Designing a minibinder for an HNH endonuclease domain

A tryptophan juts from the long, largely hydrophobic helix that forms the spine of this binding site. The target is an HNH endonuclease 5 domain-containing protein from a marine sediment metagenome, and the binder is a helical protein of 92 residues. All structures and binding outcomes here are predicted, not measured.

Target sequence: MKCQKCNGDFEEKDIDESHDIPKWCGGTDLDGRHYLCKKCHGVYEWVIIKIIWEAHTNIVKQLLRGKIKRFSIKYFGEVDDPQTITET

Starting binder: NFKKAMNELDNAKVKYGPDSKKFRKAARKARRLINKKAREAKALAGSEATYRKLYLKEMIKANKRALKVIPEDDKPLIKKMIRIFEERLKKQ

The two are predicted to dock like this:
């Protein structure tokens, strides 16, 4: 079988079937699949781990910045976000 | 901490190779930390719809930044991911 990145010939046991978008980062079976040797598969996973961490870091930063702008804690522990007010 | 997990992953890639069991173990650890960060992001977003929109936008941006620094051989899969995420974002 051929690795779809390096075009090397490998035995089937040395080829991984990989989702084009991994399921742990939101992929589905309908998004497509590709076949990579174990080395190329590892490099692809290494790249994706860095990408998805960056994305989530930025999501958290944006959400925290937005909540801080909408809220003020004035000295008495007042709620910063109306949606996070405890229903008492 | 993610910095330590990423250093372990980078070192395992260089020392043992990206096809090694040591690399795969380090990758699983990094993914668990990412899943924890994702749960934090979902909690802060307050709804699945808000989280999903932000996820698509930030994944597109991060993948586009990666295209600037990765080898040509790695680009086709990253470009496909961008296209798929852009299509999904249009449907939000």
């Amino acid at each position: 079988m051929k690795c779809q990145k390096c075009n090397g010939d490998f035995e089937e046991k040395d080829i991984d079937e990989s989702h084009d978008i991994p399921k742990w980062c939101g992929g589905t079976d309908l998004d497509g699949r590709h076949y990579l040797c174990k080395k190329c598969h590892g490099v692809y996973e290494w790249v994706i781990i860095k990408i998805i961490w960056e994305a989530h870091t930025n999501i958290v930063k944006q959400l925290l910045r937005g909540k801080i702008k909408r809220f003020s804690i004035k000295y008495f522990g007042e709620v910063d976000d109306p949606q996070t007010i405890t229903e008492t | 901490n993610f910095k330590k997990a990423m250093n372990e992953l980078d070192n395992a890639k260089v020392k043992y190779g990206p096809d090694s069991k040591k690399f795969r173990k380090a990758a699983r650890k990094a993914r668990r930390l990412i899943n924890k960060k994702a749960r934090e992001a979902k909690a802060l977003a307050g709804s699945e719809a808000t989280y999903r929109k932000l996820y698509l936008k930030e994944m597109i941006k991060a993948n586009k930044r990666a295209l600037k620094v990765i080898p040509e051989d790695d680009k086709p899969l990253i470009k496909k991911m961008i296209r798929i995420f852009e299509e999904r974002l249009k449907k939000q």

Each mutant is built on the parent, the best design so far, and compared with it. Mutations are always in the binder, while residues with three-letter names belong to the target unless marked as the binder's.

1. Q: What does D74S do to a position that forms a salt bridge with Lys5? A: Predicted binding is unchanged, and the parent stays. The serine hydrogen-bonds to Lys5 while binder Asp73 takes over the salt bridge, which probably compensates.

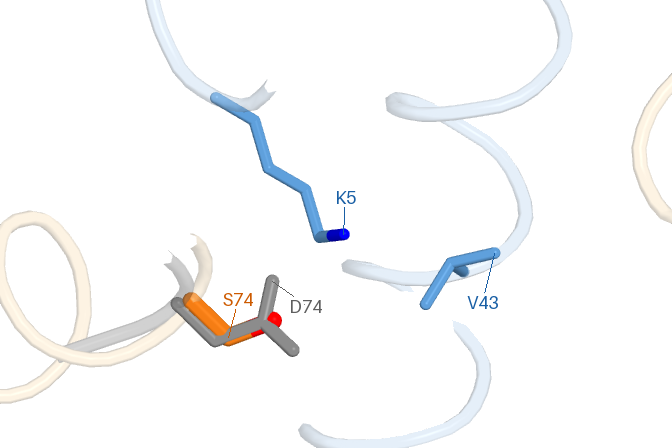
D74S near target Lys5 and Val43, with the old side chain gray, the new one orange and target residues blue. Only one of the repeated predictions is pictured each time, with dashes for its possible hydrogen bonds; the text goes by what most predictions agree on, which may be fewer bonds.

2. Q: How does P18A fare, in a loop resting on Lys39, Gly42 and Val43? A: The predicted effect is neutral. Alanine keeps all these contacts, so the proline ring seems dispensable.

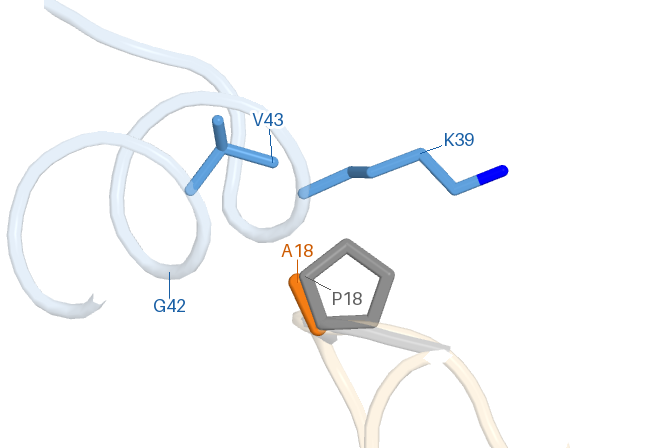
P18A with target Lys39, Gly42 and Val43.

3. Q: What follows from Y55F, where tyrosine hydrogen-bonds to the Cys25 backbone and touches Cys25, His56 and Ile59? A: The mutant ties with the parent by the score. The ring lies against Cys25, Ile52 and His56, apparently enough here without the hydrogen bond.

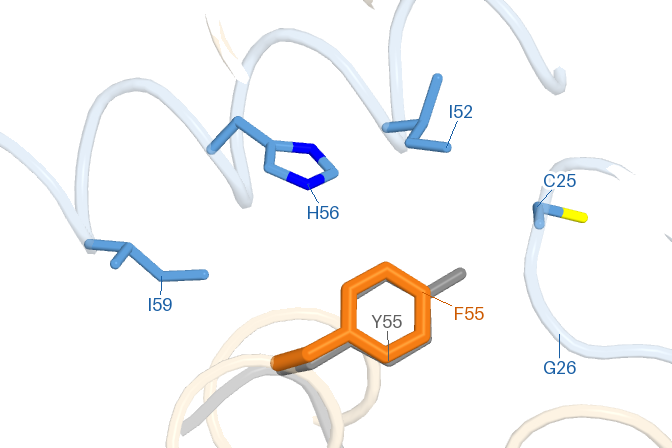
Y55F among target Cys25, Ile52, His56 and Ile59.

4. Q: What about F2W, A27V, M59L and F85Y? The old residues respectively touch Trp53, graze Ile49, cover Ile51, Ile52 and Ala55, and meet Ile21. A: Predicted binding holds steady. Tryptophan and valine gain contact with Ile49, but leucine keeps only Ala55 and binder Arg31 loses its Glu45 salt bridge. Gains and losses may cancel.

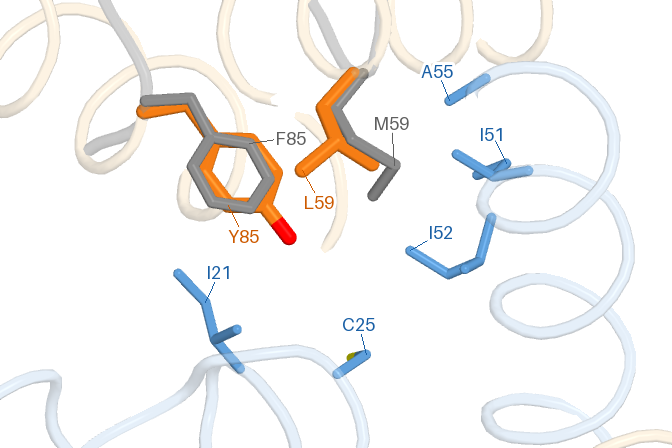
M59L and F85Y with target Ile21, Ile51, Ile52 and Ala55.

5. Q: What comes of D19K, a charge reversal beside Lys38 and Lys39? A: No change in affinity is expected. The new lysine touches only Lys38. The aspartate had no salt bridge to lose, which may explain the tolerance.

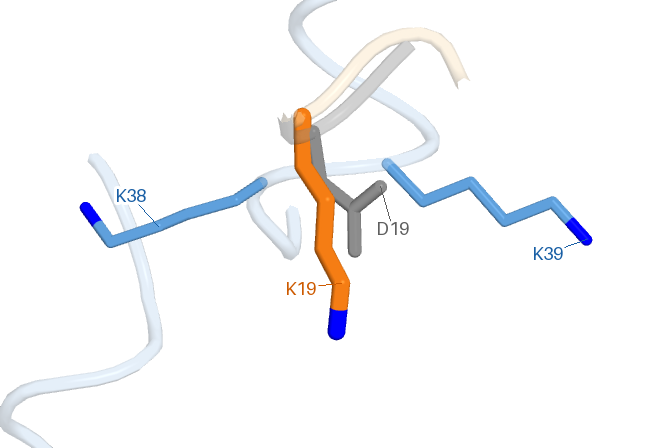
D19K beside target Lys38 and Lys39.

6. Q: How does N63L affect the contact with Ile51? A: Predicted binding is unchanged. Leucine suits a nonpolar partner, but it reaches nothing new, and binder Ala62 slips off Ile51.

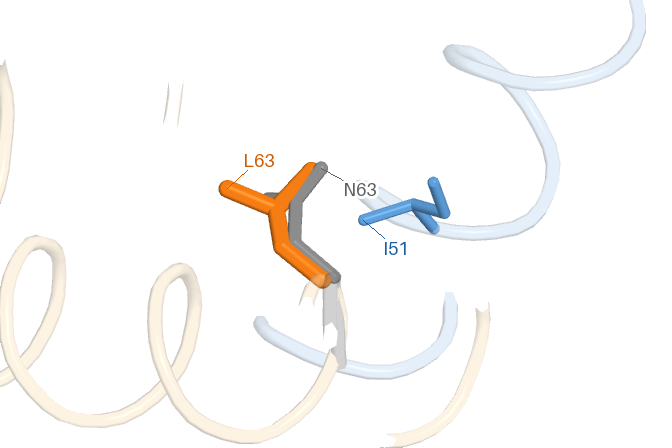
N63L next to target Ile51.

7. Q: What happens with R24L, L44F, L54Y and A62N? Arginine sits near the like-charged Lys38, the first leucine touches Val60, Leu63, Leu64 and Lys67, the second Ile59 and Leu63, and alanine Ile51 and Glu54. A: The mutant is inferior by the score and is dropped. Position 24 leaves the interface, phenylalanine loses Lys67, tyrosine adds Gln62, and asparagine hydrogen-bonds to the Ile51 backbone. The larger side chains may fit less well, though none is isolated.

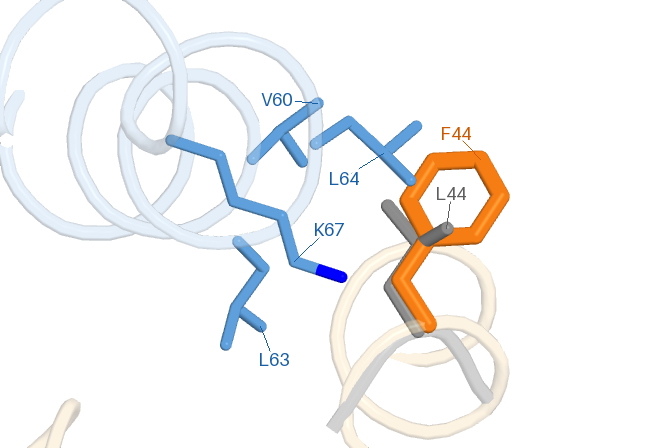
L44F with target Val60, Leu63, Leu64 and Lys67.

8. Q: And F2L, R24G, E58K and L77F? Phenylalanine touches Trp53, arginine neighbors Lys38, glutamate lies along Ala55, Asn58 and Ile59 with a hydrogen bond to Gln62, and leucine meets His34 and Tyr44. A: The predicted effect is neutral. Glycine makes no lasting contact, and the others keep their partners. Position 58 seems indifferent to the sign of its charge.

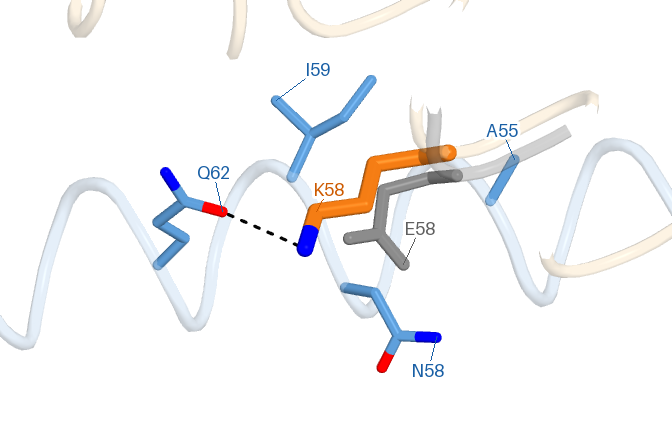
E58K with target Ala55, Asn58, Ile59 and Gln62.

9. Q: What do L33F, I34A, Y55R and A62R do? Leucine grazes Trp53, isoleucine contacts Trp24, Ile49, Ile52 and Trp53, tyrosine bonds to Cys25, and alanine touches Ile51 and Glu54. A: The mutant is level with the parent by the score. Position 34 keeps only Trp24, the arginine at 55 touches Cys25 and His56, and that at 62 touches Glu54 and Ala55. The contacts do not explain why so much lost packing is tolerated.

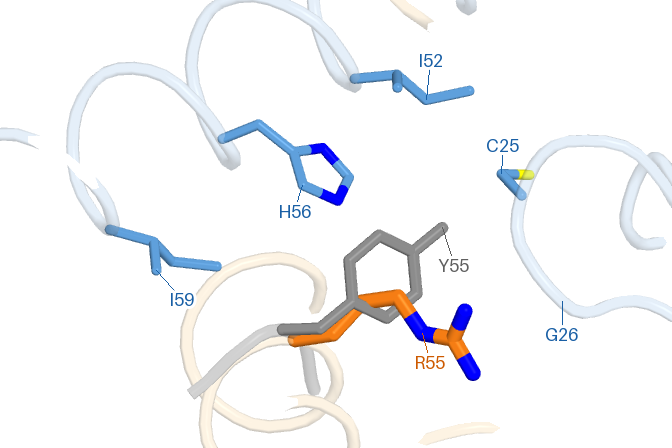
Y55R near target Cys25, Ile52, His56 and Ile59.

10. Q: What is the effect of M6I, P18L, F23R and R65L? Methionine touches Ile49 and Lys50, proline Lys39, Gly42 and Val43, and phenylalanine Gly42 and Trp46, while arginine pairs with Glu54. A: Predicted binding is unchanged. Salt bridges to Glu54 and Lys50 vanish and packing thins, but the arginine at 23 keeps Gly42 and pairs with Glu45, perhaps offsetting the losses.

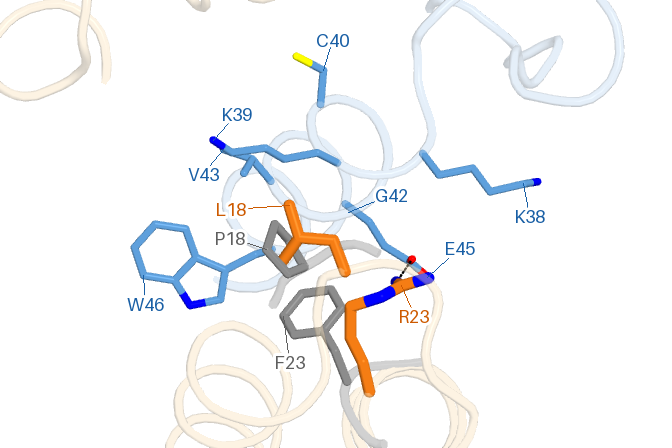
P18L and F23R with target Lys39, Gly42, Val43, Glu45 and Trp46.

11. Q: How do L9R, D19S, K37R and E58P fare? Leucine covers Trp46 and Ile49, aspartate touches Lys38 and Lys39, lysine meets Trp53 and His56, and glutamate bonds to Gln62. A: The set is expected to reduce affinity and is discarded. The arginines hydrogen-bond to the Trp46 backbone and Thr57, but position 9 loses Ile49, serine disengages, and proline loses Asn58 and Gln62. Proline inside the third helix may also distort it.

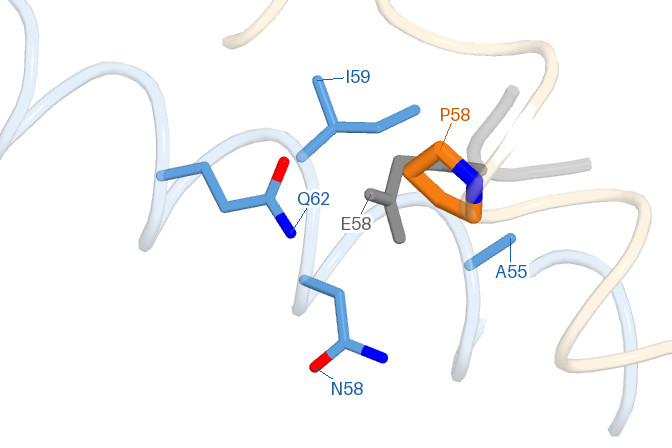
E58P with target Ala55, Asn58, Ile59 and Gln62.

12. Q: What about M6Y, R31G, E58K and R88K? Methionine touches Ile49 and Lys50, the first arginine Trp24, Ile49 and Glu45, and glutamate Gln62 and its neighbors, while the second arginine bonds to the Gly26 backbone and Asp31. A: Predicted binding stays level. Tyrosine gains hydrogen bonds to Trp46, possibly balancing the glycine's loss of every contact. The lysines keep Gln62 and Asp31 respectively.

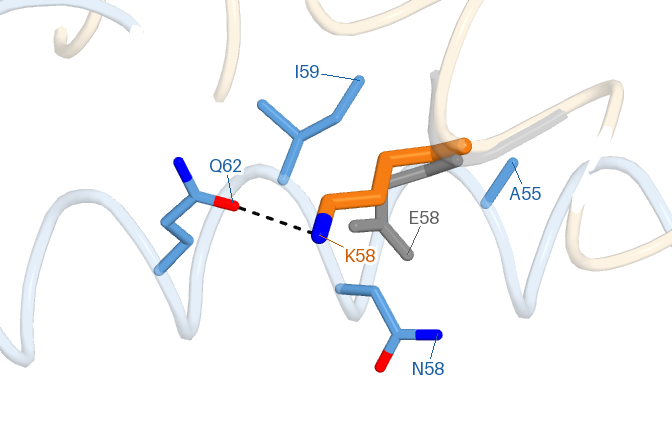
E58K alongside target Ala55, Asn58, Ile59 and Gln62.

13. Q: What does R88K do alone, replacing the arginine that hydrogen-bonds to the Gly26 backbone and forms a salt bridge with Asp31? A: Predicted binding is improved, and this mutant becomes the parent. Lysine keeps only the salt bridge, but binder Leu77, Ile78 and Met81 gain Leu36, Val47 and Tyr44 respectively. The fourth helix may settle closer, a benefit the companion mutations could have masked in mutant 12.

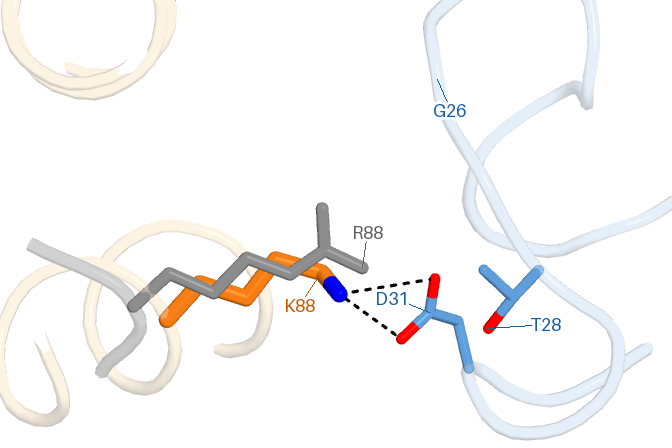
R88K near target Gly26, Thr28 and Asp31.

14. Q: What follows from F2Y, P18Q, Y55L and I84N? Phenylalanine now touches Ile49 and Trp53, proline Lys39, Gly42 and Val43, tyrosine Cys25, Ile52 and His56, and isoleucine Asp20, Ile21 and Asp31. A: The predicted effect is negative, so the parent stays. Position 2 loses Ile49, the loop loses Lys38 and Lys39, and leucine shifts to Ile21, Gly26 and Ile59. Asparagine trades packing for hydrogen bonds to Asp20 and the Asp31 backbone, which may not repay the lost nonpolar contact.

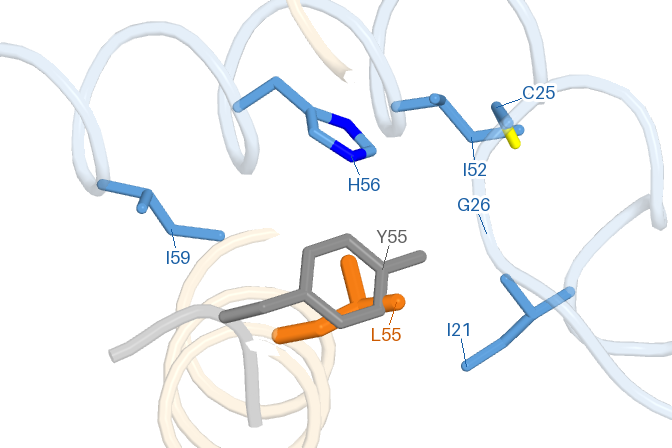
Y55L among target Ile21, Cys25, Gly26, Ile52, His56 and Ile59.

15. Q: What does F23L do where the ring lies over Gly42 and Trp46? A: It is expected to reduce affinity and is not kept. Leucine holds neither partner, and the nearby binder loop loses contacts. Reach probably matters, since the longer arginine in mutant 10 still met Gly42.

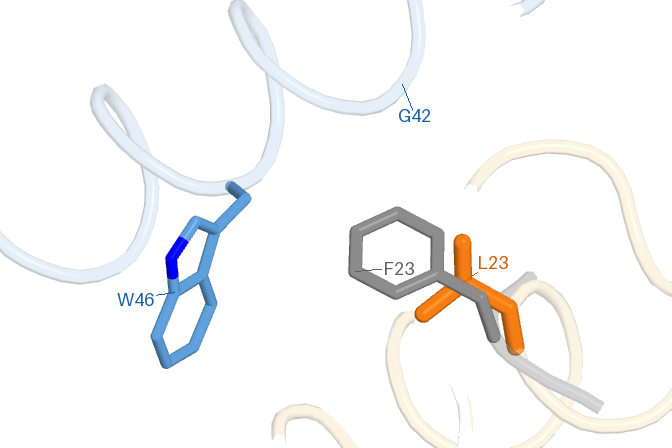
F23L with target Gly42 and Trp46.

16. Q: How does A62I fare, where alanine touches Ile51? A: The mutant is inferior by the score and is set aside. Isoleucine adds Glu54 and Ala55, but binder Ala66 loses Ile51 and binder Glu58 bonds to Asn58 instead of Gln62. A branched side chain may wedge the helices apart, whereas the flexible arginine in mutant 9 could bend away.

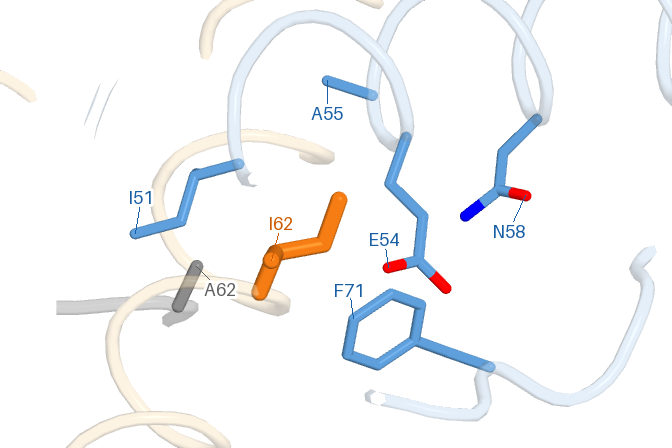
A62I with target Ile51, Glu54, Ala55 and Asn58.

17. Q: What happens with M6P, E58F, L77I and M81W? The first methionine touches Ile49 and Lys50, glutamate Ala55, Ile59 and Gln62, leucine His34, Leu36 and Tyr44, and the second methionine Ile21, Tyr44 and Ile48. A: Predicted binding is greatly improved, making this the new parent. Tryptophan nestles among Asp20, Ile21, Pro22, Cys25 and Ile48, hydrogen-bonding to the Asp20 backbone and Tyr44. Phenylalanine covers Ala55, Asn58, Ile59 and Gln62, and isoleucine meets Asp20 and Tyr44. Proline joins binder Ala5, Ala30 and Leu33 around Trp53. Fuller burial of nonpolar surface is a likely cause, but no single mutation can be credited.

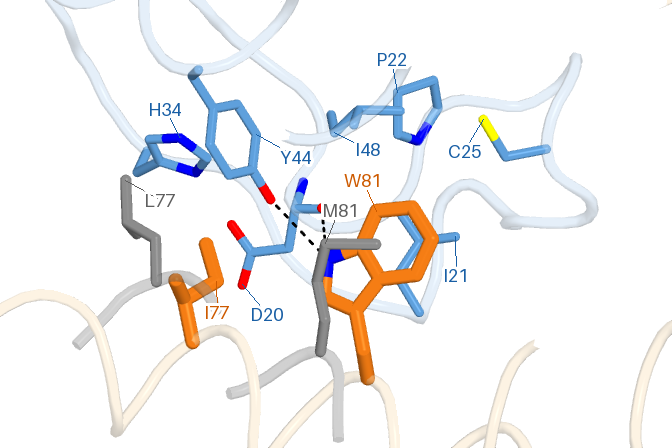
M81W and L77I with target Asp20, Ile21, Pro22, Cys25, Tyr44 and Ile48.

18. Q: What do L9I, R31K, Y55R and R65M do? Leucine touches Trp46 and Ile49, the first arginine Trp24, and tyrosine Cys25, Ile52 and His56, while the second arginine pairs with Glu54. A: Predicted binding is reduced, and the parent is retained. Isoleucine keeps its partners and lysine pairs with Glu45, but position 55 holds only His56, the Glu54 bridge goes, and packing around Trp53 thins. Similar changes at 55 and 65 were tolerated earlier, so the combination or the new parent may matter.

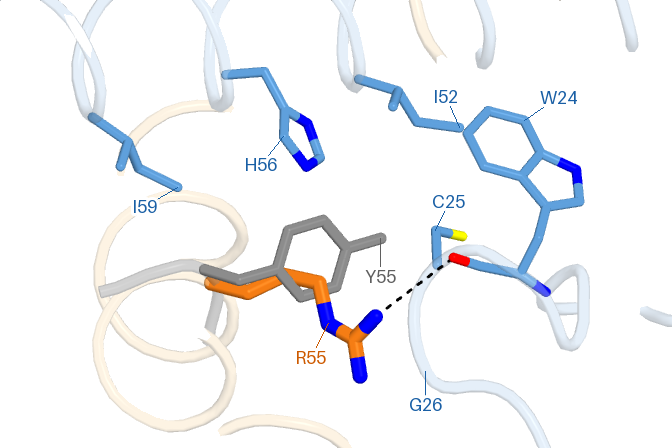
Y55R with target Trp24, Cys25, Ile52 and His56.

19. Q: And P6L, A30S, Y55F and F85K? Proline and alanine flank Trp53, tyrosine bonds to Cys25 and touches Ile52 and His56, and phenylalanine meets Ile21. A: The mutant is far inferior by the score and is dropped. Leucine shifts to Lys50 and serine to Ile49, the ring at 55 keeps only His56, and lysine scarcely reaches Ile21. Y55F alone was neutral in an earlier parent, so suspicion falls on the broken Trp53 cluster and the charge beside Ile21.

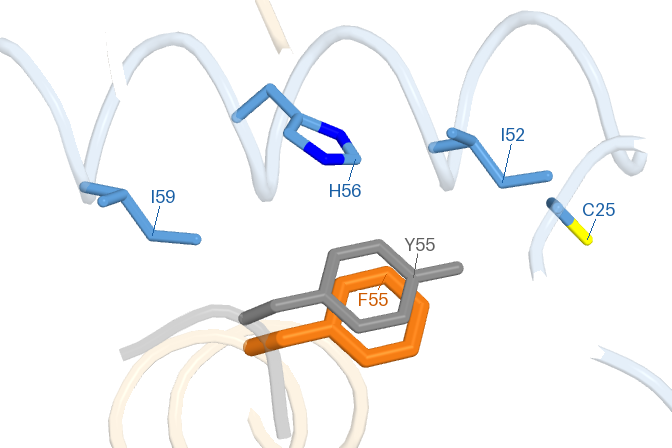
Y55F with target Cys25, Ile52, His56 and Ile59.

The best design overall is mutant 17, which carries M6P, E58F, L77I, M81W and R88K. Its modelled interface is confident, and it is far superior to the start by the score.

Final binder: NFKKAPNELDNAKVKYGPDSKKFRKAARKARRLINKKAREAKALAGSEATYRKLYLKFMIKANKRALKVIPEDDKPIIKKWIRIFEEKLKKQ

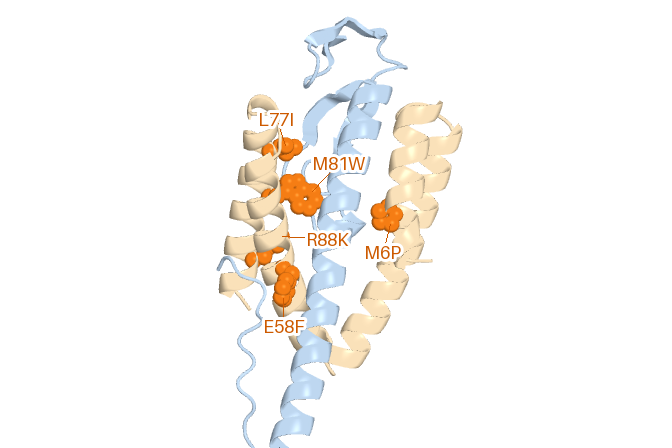
The final complex, with the target pale blue, the binder pale orange and side chains that differ from the start as orange spheres.

What does this target want from a binder? The predictions favor broad nonpolar cover of its long helix: Phe58 of the binder over Ala55 and Ile59, binder Phe23 reaching Gly42 and Trp46, and compact residues at binder positions 5, 6 and 30 around Trp53. They also favor tryptophan at binder position 81, between Ile21 and Tyr44, and lysine at 88 facing Asp31. Support for the residues at 6, 58 and 81 comes from their joint effect. Binder positions 18, 19, 63 and 74 each tolerate the single substitution tried.

The predictions argue against leucine at binder position 23 and isoleucine at 62, where alanine fits. Less certainly, they disfavor proline at 58, polar residues at 84 and 85 beside Ile21, and giving up binder Tyr55 once the surrounding interface has changed.